# Antibody Fv substitutions against a CinA C-terminal domain-containing protein

The target was a CinA C-terminal domain-containing protein from Actinomycetota.

Target sequence: MSAARVVEALRLAGQTVATAESLTGGLLCAALVDVPGASAVVRGGVVAYAPEVKVDVLGVAADVVAERGTVDRLTAEQMALGARRELGADWAVSTTGVAGPDPSEGKPVGTVFVAVVGPAGSRVIDLHLEGDRRAVREQTVAAALSALVARVEEQNDPAPR

Starting heavy chain (HC) and light chain (LC), each numbered sequentially: VH: QVELVQSGAEVKKPGESLKISCKGSGYTFKYRWIGWVRQAPGKGLEWMGEILLYTSLTEYSPSFQGQVTISADKSISTAYLQWSSLKASDTAMYYCARLRSLFIIRPYWGQGTLVTVSS VL: DIALTQPASVSGSPGQSITISCTGTSSGFGIFVYVSWYQQHPGKAPKLMIYEDSKRPSGVSNRFSGSKSGNTASLTISGLQAEDEADYYCSSVDVFNDRLVFGGGTKLTVL

Co-folded model of the target and the binder:
Amino acid sequence: MSAARVVEALRLAGQTVATAESLTGGLLCAALVDVPGASAVVRGGVVAYAPEVKVDVLGVAADVVAERGTVDRLTAEQMALGARRELGADWAVSTTGVAGPDPSEGKPVGTVFVAVVGPAGSRVIDLHLEGDRRAVREQTVAAALSALVARVEEQNDPAPR
Amino acid sequence: QVELVQSGAEVKKPGESLKISCKGSGYTFKYRWIGWVRQAPGKGLEWMGEILLYTSLTEYSPSFQGQVTISADKSISTAYLQWSSLKASDTAMYYCARLRSLFIIRPYWGQGTLVTVSS
Amino acid sequence: DIALTQPASVSGSPGQSITISCTGTSSGFGIFVYVSWYQQHPGKAPKLMIYEDSKRPSGVSNRFSGSKSGNTASLTISGLQAEDEADYYCSSVDVFNDRLVFGGGTKLTVL
């Protein structure tokens, strides 16, 4: 449902999207690709699962990963910026977090950051999700799609102030 | 200014059909989802569903799936809520509203349409 | 799906502070992210008072504040005034099921 909304909003705007995924492991990009017509708007995605792939492929600053970790709002934002740049998209969405079953980087299971980067800047969302590993990953996909569609629709049809 | 203007109050009998409207102004509705919310007398707010006016892409709450039809005419920036056969339990205030999914930061509500269904 | 539970009523005297709670429960795959609060006077459309748990729209008095801890959101009204007598609804999006959910509403009485 949210994936169909994303594809439609991007199609109406003539805009494209890329994904940068860690804990979701490709589920976010797959959700978008499942929608008929996705090829017009989805540029692709990077699954940057290992920390060094975030640095080497997406250009996340090495000191950010070293000092803040891979589960951090700044890491999420830089992942999305990197995917947007590398894939030549108008928008990018990143996911990084602790899917479990164990905590990581001193953060509990369900700690997730989603970043949405577009032409007018970025928005990062802190999530505190419940459930097992698969539930955390699936909830992250749903939240990422909802954040993306809200940003695309807001930018392309802003309310008067 | 974004405004949502709804059609006037209706008094109907059980079994009759009804179509009420919500007309938007101040923007094109190309990217805008318009939702419908029911409030039975003395009761709370219930989300019924929503429609993207430009494409007629529609989503329904499970409680209202098959009970009502949500439709749109993008040429006049209007969303509709329709019953094929009214019941007395459909007596309620019906609001249209611009409700974003995750970031509900600037909702716009219509003035409401009171629907009374009685014999 | 998410359910949002509010007390049926609360009351306070002019000048006091009161708090209205909104407790989220989920079954299956529903998730509870951001909470909004609406004020509704009789016969009127709801008015947004708080969004994203604690943010106020332009034009809403700073007497209204919101917070969330765990699965419970709170709306606090300080310096209670007669005009605050209304129904208050919390709302959230179930992002997994892509649905808007309202709490049952709380009637605030100013004594």

All structures and binding outcomes here were computed rather than measured.

## Candidate 1: LC Ile31→Leu

LC Ile31, in CDR-L1, rested against target Gln139. The verdict on Ile31→Leu was improved predicted binding. The leucine met target Leu129 instead, probably a better partner for a nonpolar side chain than a polar glutamine. HC Arg106 lost contact with target Ala159. The substitution was carried forward.

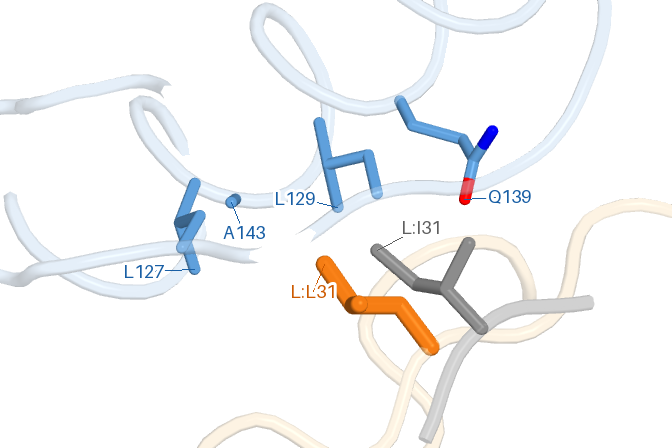
LC Ile31→Leu, with the old side chain gray, the new one orange, and target Leu127, Leu129, Gln139 and Ala143 blue. Each close-up shows one of several predicted models, with close polar atoms joined by dashes; some don't hold up in repeat predictions, and the text doesn't count them.

## Candidate 2: HC Arg32→Val, Trp33→Glu, Arg106→Met; LC Asp98→His

HC Arg32 formed a salt bridge with target Asp157, while HC Trp33 lay against target Arg5 and hydrogen-bonded to target Glu153. HC Arg106 grazed target Pro160, and LC Asp98 hydrogen-bonded to target Ser2. Engineered into the best design so far, these substitutions greatly loosened predicted binding. No reliable complex emerged. Losing the salt bridge and placing a carboxylate near target Glu153 may both have hurt, but neither effect was isolated.

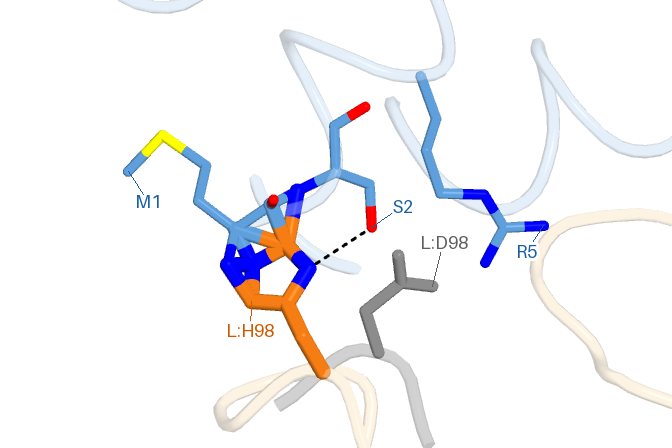
LC Asp98→His beside target Met1, Ser2 and Arg5.

## Candidate 3: HC Ser101→Arg

HC Ser101, in CDR-H3, made only faint contact with target Ala150. With arginine there, the binder was predicted to bind much less readily. Its placement became uncertain, possibly because a long, positive side chain was hard to fit near target Arg5.

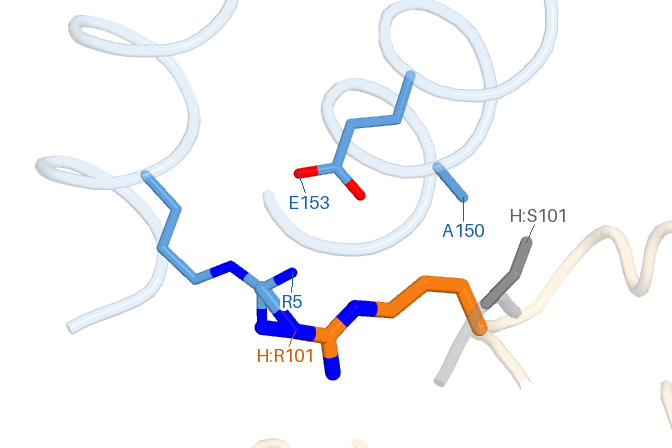
HC Ser101→Arg with target Arg5, Ala150 and Glu153.

## Candidate 4: HC Thr28→Ile, Tyr31→Leu, Arg32→His, Ser101→Arg

In CDR-H1, HC Tyr31 touched target Leu12, Ala13 and Asn156 and hydrogen-bonded to that leucine's backbone. HC Thr28 brushed target Asp157, the salt-bridge partner of HC Arg32, and HC Ser101 skimmed target Ala150. The predicted outcome was a large loss of affinity. The model gave no dependable contacts. HC Ser101→Arg had been damaging alone, so little could be learned about the other three.

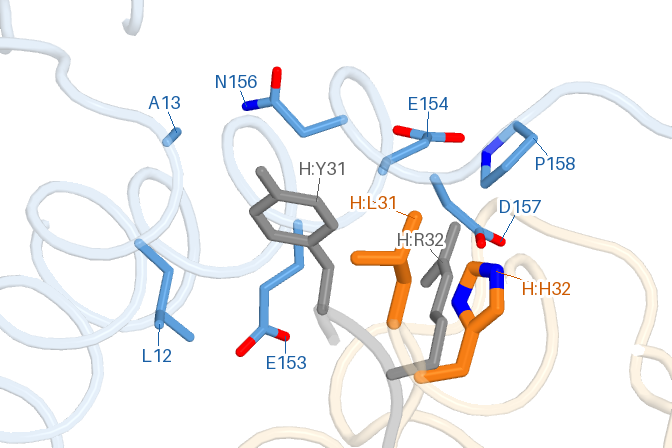
HC Tyr31→Leu and Arg32→His laid onto the earlier design's pose, near target Leu12, Ala13, Asn156 and Asp157.

## Candidate 5: HC Ser101→Arg; LC Phe96→Ile

LC Phe96, in CDR-L3, leaned on target Ala142, and HC Ser101 just reached target Ala150. The double variant was predicted to bind far worse. It had no well-defined binding mode. The arginine could have accounted for this, leaving the isoleucine's effect unknown.

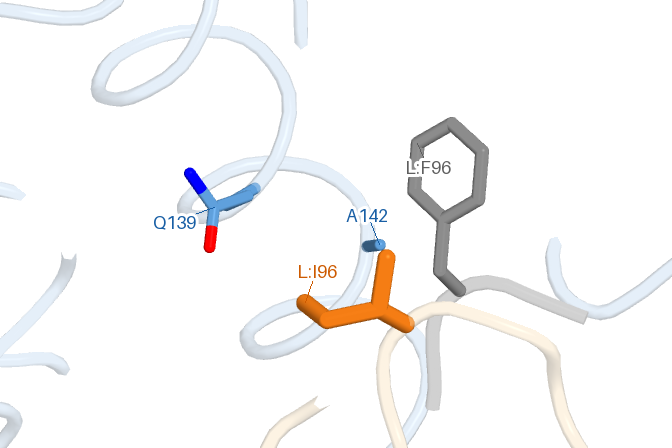
LC Phe96→Ile beside target Gln139 and Ala142.

## Candidate 6: HC Tyr31→Leu

HC Tyr31, which bonded to the backbone of target Leu12 and also touched target Ala13 and Asn156, was changed alone. The verdict was sharply reduced predicted binding. The Fv could not be placed reliably. Leucine lacks both the broad ring and the hydroxyl of tyrosine, and in this background apparently nothing made up for them.

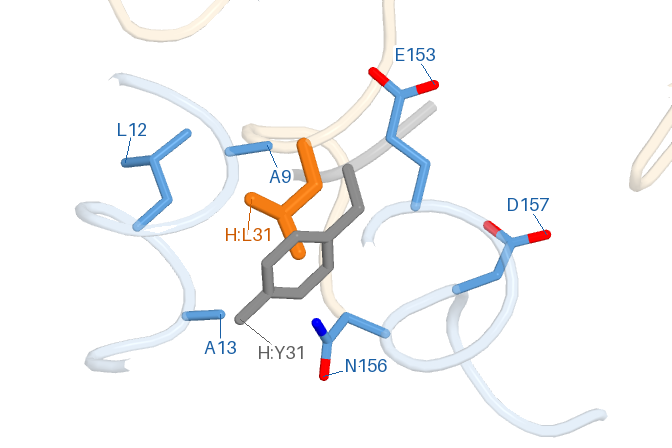
HC Tyr31→Leu among target Ala9, Leu12, Ala13 and Asn156.

## Candidate 7: HC Tyr31→Leu, Ile105→Gly

HC Tyr31 held the patch around target Leu12, while HC Ile105, in CDR-H3, lightly touched target Glu154. Built into the best design so far, the pair greatly weakened modelled binding. Again no trustworthy complex formed, so any flexibility that glycine added did not offset the tyrosine's replacement.

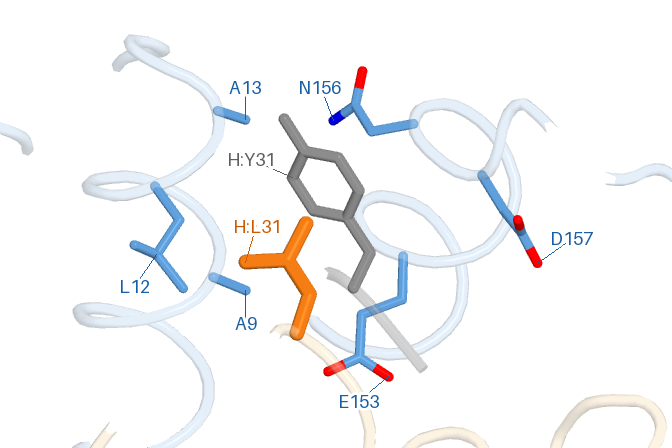
HC Tyr31→Leu with target Leu12, Ala13, Glu153 and Asn156.

## Candidate 8: HC Tyr31→Leu, Thr55→Ser; LC Val33→Ile, Phe96→Ile

HC Tyr31 contacted target Leu12, Ala13 and Asn156, and HC Thr55, in CDR-H2, lay against target Glu8 and Leu12. LC Val33 touched target Leu127, and LC Phe96 touched target Ala142. With all four substitutions, the binder was predicted to bind more readily, and it became the best design so far.

HC Leu31 nestled against target Ala9, Leu12 and Asn156 without the former hydrogen bond, while HC Ser55 gained one to target Glu8. LC Ile33 kept target Leu127 and, being larger, also reached target Ala143. LC Ile96 met target Gln139. Packing was lost between HC Lys30 and target Leu12, and between LC Val95 and target Ala143.

Since HC Tyr31→Leu had been costly alone, its effect evidently depended on its companions. The new hydrogen bond and wider aliphatic contact may have compensated, but no single substitution could be credited.

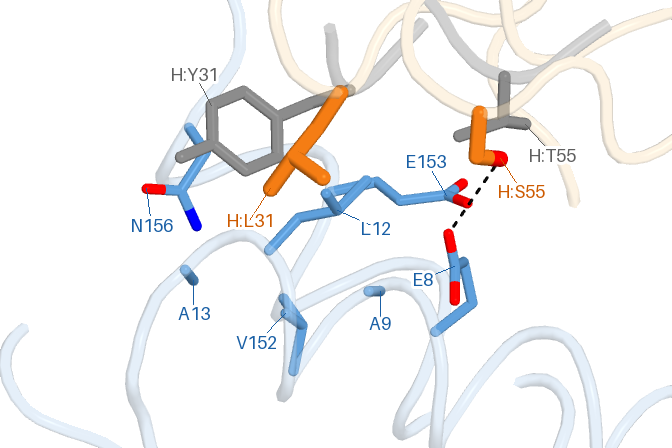
HC Tyr31→Leu and Thr55→Ser with target Glu8, Ala9, Leu12 and Asn156.

## Candidate 9: HC Thr28→Asn, Ile105→Lys

Both residues were peripheral, HC Thr28 grazing target Pro158 and HC Ile105 grazing target Glu154. The predicted outcome was a gain of affinity, and both substitutions were kept.

HC Asn28 only brushed target Asn156, and HC Lys105 found no consistent partner, so their own contacts did not explain the gain. Elsewhere, HC Lys30 regained its packing against target Leu12 and HC Arg32 added a hydrogen bond to the backbone of target Glu153, while LC Asp98 left target Met1. The benefit may have come from a small adjustment of CDR-H1.

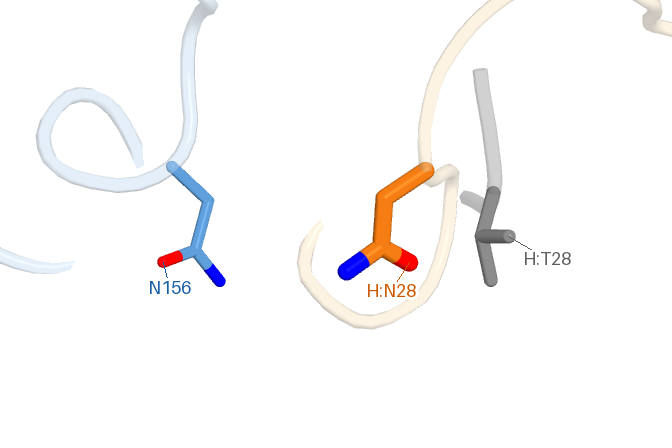
HC Thr28→Asn beside target Asn156.

## Candidate 10: HC Leu52→Asn, Tyr54→Glu, Arg106→Lys; LC Leu31→Val

HC Leu52 and Tyr54 both covered target Leu12. HC Arg106 by now formed a salt bridge with target Asp157, and LC Leu31 touched target Leu129. This variant was predicted to bind far worse than candidate 9. No clear binding mode remained. Surrounding target Leu12 with polar groups was a plausible cause, although the two other side chains, now shorter, might also have lost their partners.

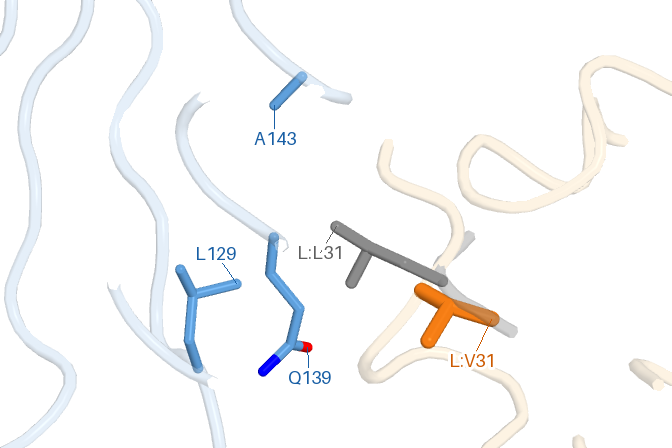
LC Leu31→Val laid onto the earlier design's pose, with target Leu129, Gln139 and Ala143.

## Candidate 11: HC Arg100→Gln

HC Arg100, in CDR-H3, hydrogen-bonded through its backbone to target Arg5, with the two positive charges close together. The verdict on glutamine was greatly reduced predicted binding.

HC Gln100 scarcely reached target Arg5, which gained a salt bridge with HC Glu50. LC Val95 and Asp98 regained target Ala143 and Met1, respectively. However, HC Lys30 lost both its hydrogen bond and its packing with target Leu12, and HC Ser55 no longer packed against target Glu8. Relieving an apparent repulsion seemed to shift the interface at the expense of more useful contacts.

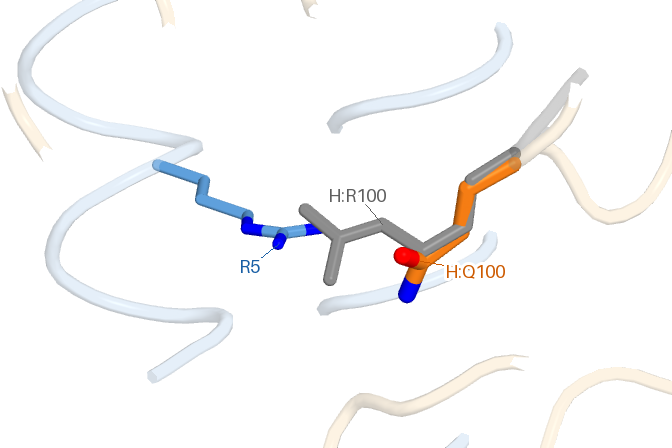
HC Arg100→Gln beside target Arg5.

## Candidate 12: HC Arg100→Gln, Ser101→Arg

HC Arg100 made its backbone bond to target Arg5, and HC Ser101 sat at the edge of target Ala150. Introduced into the best design so far, the pair loosened predicted binding, though less than HC Arg100→Gln alone.

HC Gln100 hydrogen-bonded to target Asp157. HC Arg101 pressed against the like-charged target Arg5, which gained salt bridges with HC Glu50 and Glu59, while HC Leu102 lost target Ser146. Removing one arginine perhaps helped the loop accommodate the other, but the added salt bridges brought no net benefit.

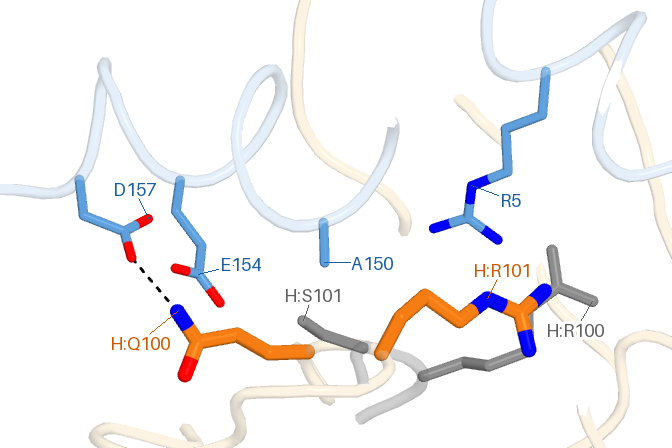
HC Arg100→Gln and Ser101→Arg with target Arg5, Ala150, Glu154 and Asp157.

## Candidate 13: HC Trp33→Tyr, Leu102→Gln; LC Lys55→Gln, Asp98→Asn

HC Trp33 spanned target Arg5 and Glu153, and HC Leu102 rested on target Ser146 and Ala147. LC Lys55 lay near the like-charged target Arg123, and LC Asp98 hydrogen-bonded to target Ser2. So altered, the binder was expected to bind much less readily. The modelled complex was unreliable. Losing the indole and a nonpolar helix contact may have outweighed any relief of repulsion.

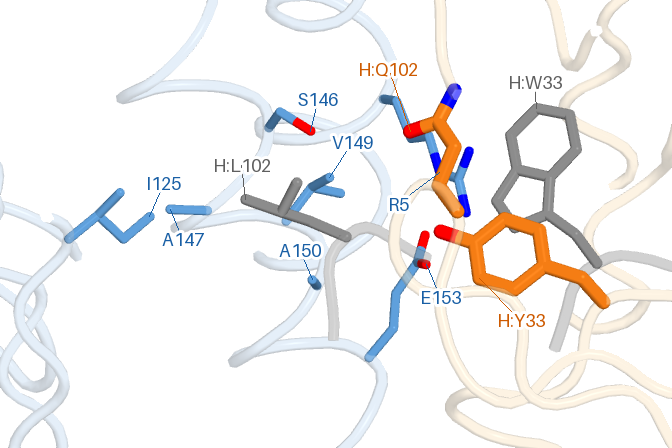
HC Leu102→Gln and Trp33→Tyr laid onto the earlier design's pose, with target Arg5, Ser146, Ala147 and Glu153.

## Candidate 14: HC Leu52→Ala, Arg100→Gln, Phe103→Trp, Arg106→Val

HC Phe103 sat between a target strand (Arg123, Ile125) and helix (Ala147, Ala150, Arg151). HC Leu52, Arg100 and Arg106 engaged target Leu12, Arg5 and Asp157, respectively. The computed outcome was a large loss of affinity, with no credible placement of the Fv. Tryptophan may have been too bulky, but the candidate also removed a salt bridge, trimmed a nonpolar contact and included the already unfavorable HC Arg100→Gln.

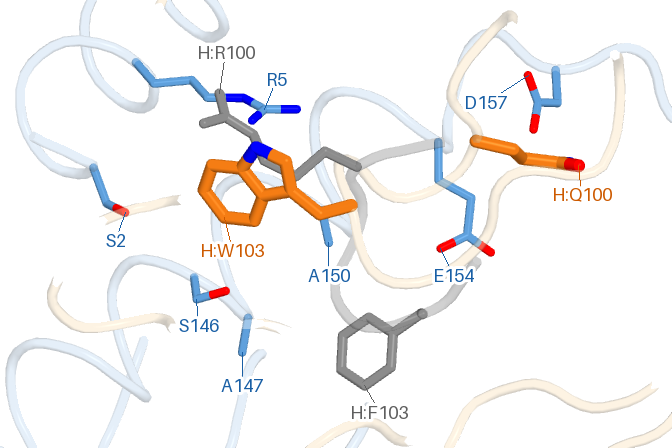
HC Phe103→Trp and Arg100→Gln laid onto the earlier design's pose, with target Arg5, Ala147 and Ala150.

## Candidate 15: HC Arg32→Phe, Leu102→Ser

HC Arg32 paired with target Asp157 and bonded to the backbone of target Glu153, while HC Leu102 covered target Ser146 and Ala147. The variant was predicted to bind far worse. Its contacts could not be resolved. A phenyl ring cannot make arginine's polar bonds, and serine offers little nonpolar surface, so either change could have been responsible.

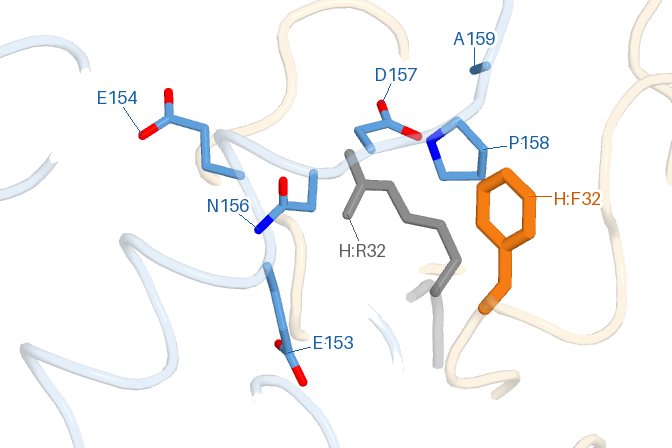
HC Arg32→Phe near target Glu153, Asn156 and Asp157.

## Candidate 16: HC Ser101→Arg

HC Ser101, still in slight contact with target Ala150, was replaced alone, this time in candidate 9. The verdict was strongly reduced predicted binding. As in candidate 3, no settled complex emerged, suggesting that the intervening substitutions had not made room for arginine.

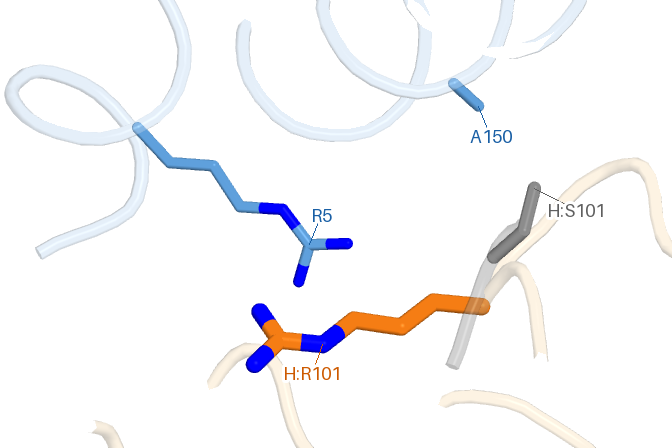
HC Ser101→Arg beside target Arg5 and Ala150.

## Candidate 17: HC Ser101→Phe

The same serine, bordering target Ala150, was exchanged for an uncharged aromatic residue. Engineered into the best design so far, it greatly loosened predicted binding.

HC Phe101 contacted target Arg5, Ser146 and Val149, HC Tyr27 reached target Asp157, and HC Glu50 paired with target Arg5. Yet HC Lys30 lost its hold on target Leu12, and HC Leu31 left target Ala9. Bulk here, even without charge, probably levered CDR-H1 away from its patch.

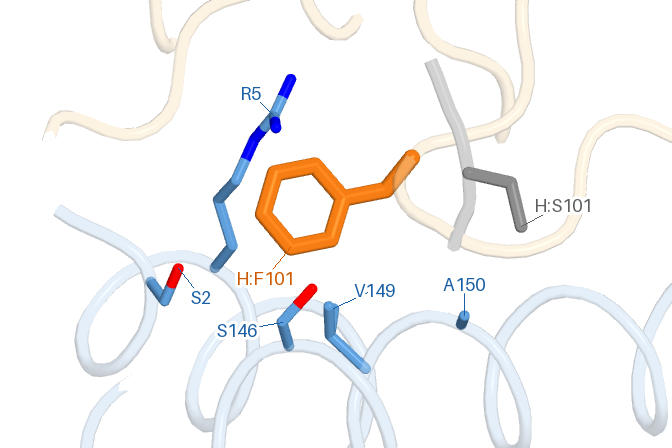
HC Ser101→Phe among target Arg5, Ser146, Val149 and Ala150.

## The final design and what the target wants

Candidate 9 was the best overall, with far better predicted binding than the start and a confidently modelled interface. It carried HC Thr28→Asn, Tyr31→Leu, Thr55→Ser and Ile105→Lys, with LC Ile31→Leu, Val33→Ile and Phe96→Ile.

Final sequences: VH: QVELVQSGAEVKKPGESLKISCKGSGYNFKLRWIGWVRQAPGKGLEWMGEILLYSSLTEYSPSFQGQVTISADKSISTAYLQWSSLKASDTAMYYCARLRSLFIKRPYWGQGTLVTVSS VL: DIALTQPASVSGSPGQSITISCTGTSSGFGLFIYVSWYQQHPGKAPKLMIYEDSKRPSGVSNRFSGSKSGNTASLTISGLQAEDEADYYCSSVDVINDRLVFGGGTKLTVL

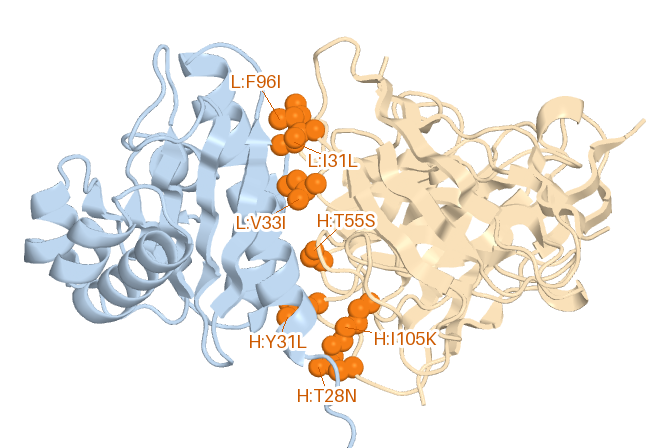
The final complex, with the target pale blue, the binder pale orange and side chains that differ from the start as orange spheres.

The predictions favored nonpolar cover on two target patches. Around target Leu12, this came from HC Leu31, Leu52 and Tyr54, with HC Lys30 bonding to the target backbone. Across the target's strand and C-terminal helix, it came from HC Leu102 and Phe103 and the aliphatic LC Leu31, Ile33, Val95 and Ile96. Only LC Ile31→Leu was shown to help on its own.

The favored polar contacts were HC Arg32, Arg98 and Arg106 around target Asp157, HC Trp33 across target Arg5 and Glu153, HC Ser55 on target Glu8, and LC Asp98 on target Ser2. In CDR-H3, the predictions preferred keeping HC Arg100, despite the nearby like charge, and the small HC Ser101.

They disfavored bulky residues at HC 101, HC Tyr31→Leu without its companions, and trading contacts near target Leu12 for a salt bridge to target Arg5. Candidates that removed HC Arg32 or Trp33, or made HC Leu52 or Leu102 polar, also fared poorly in the predictions, though those changes were only tried in combination.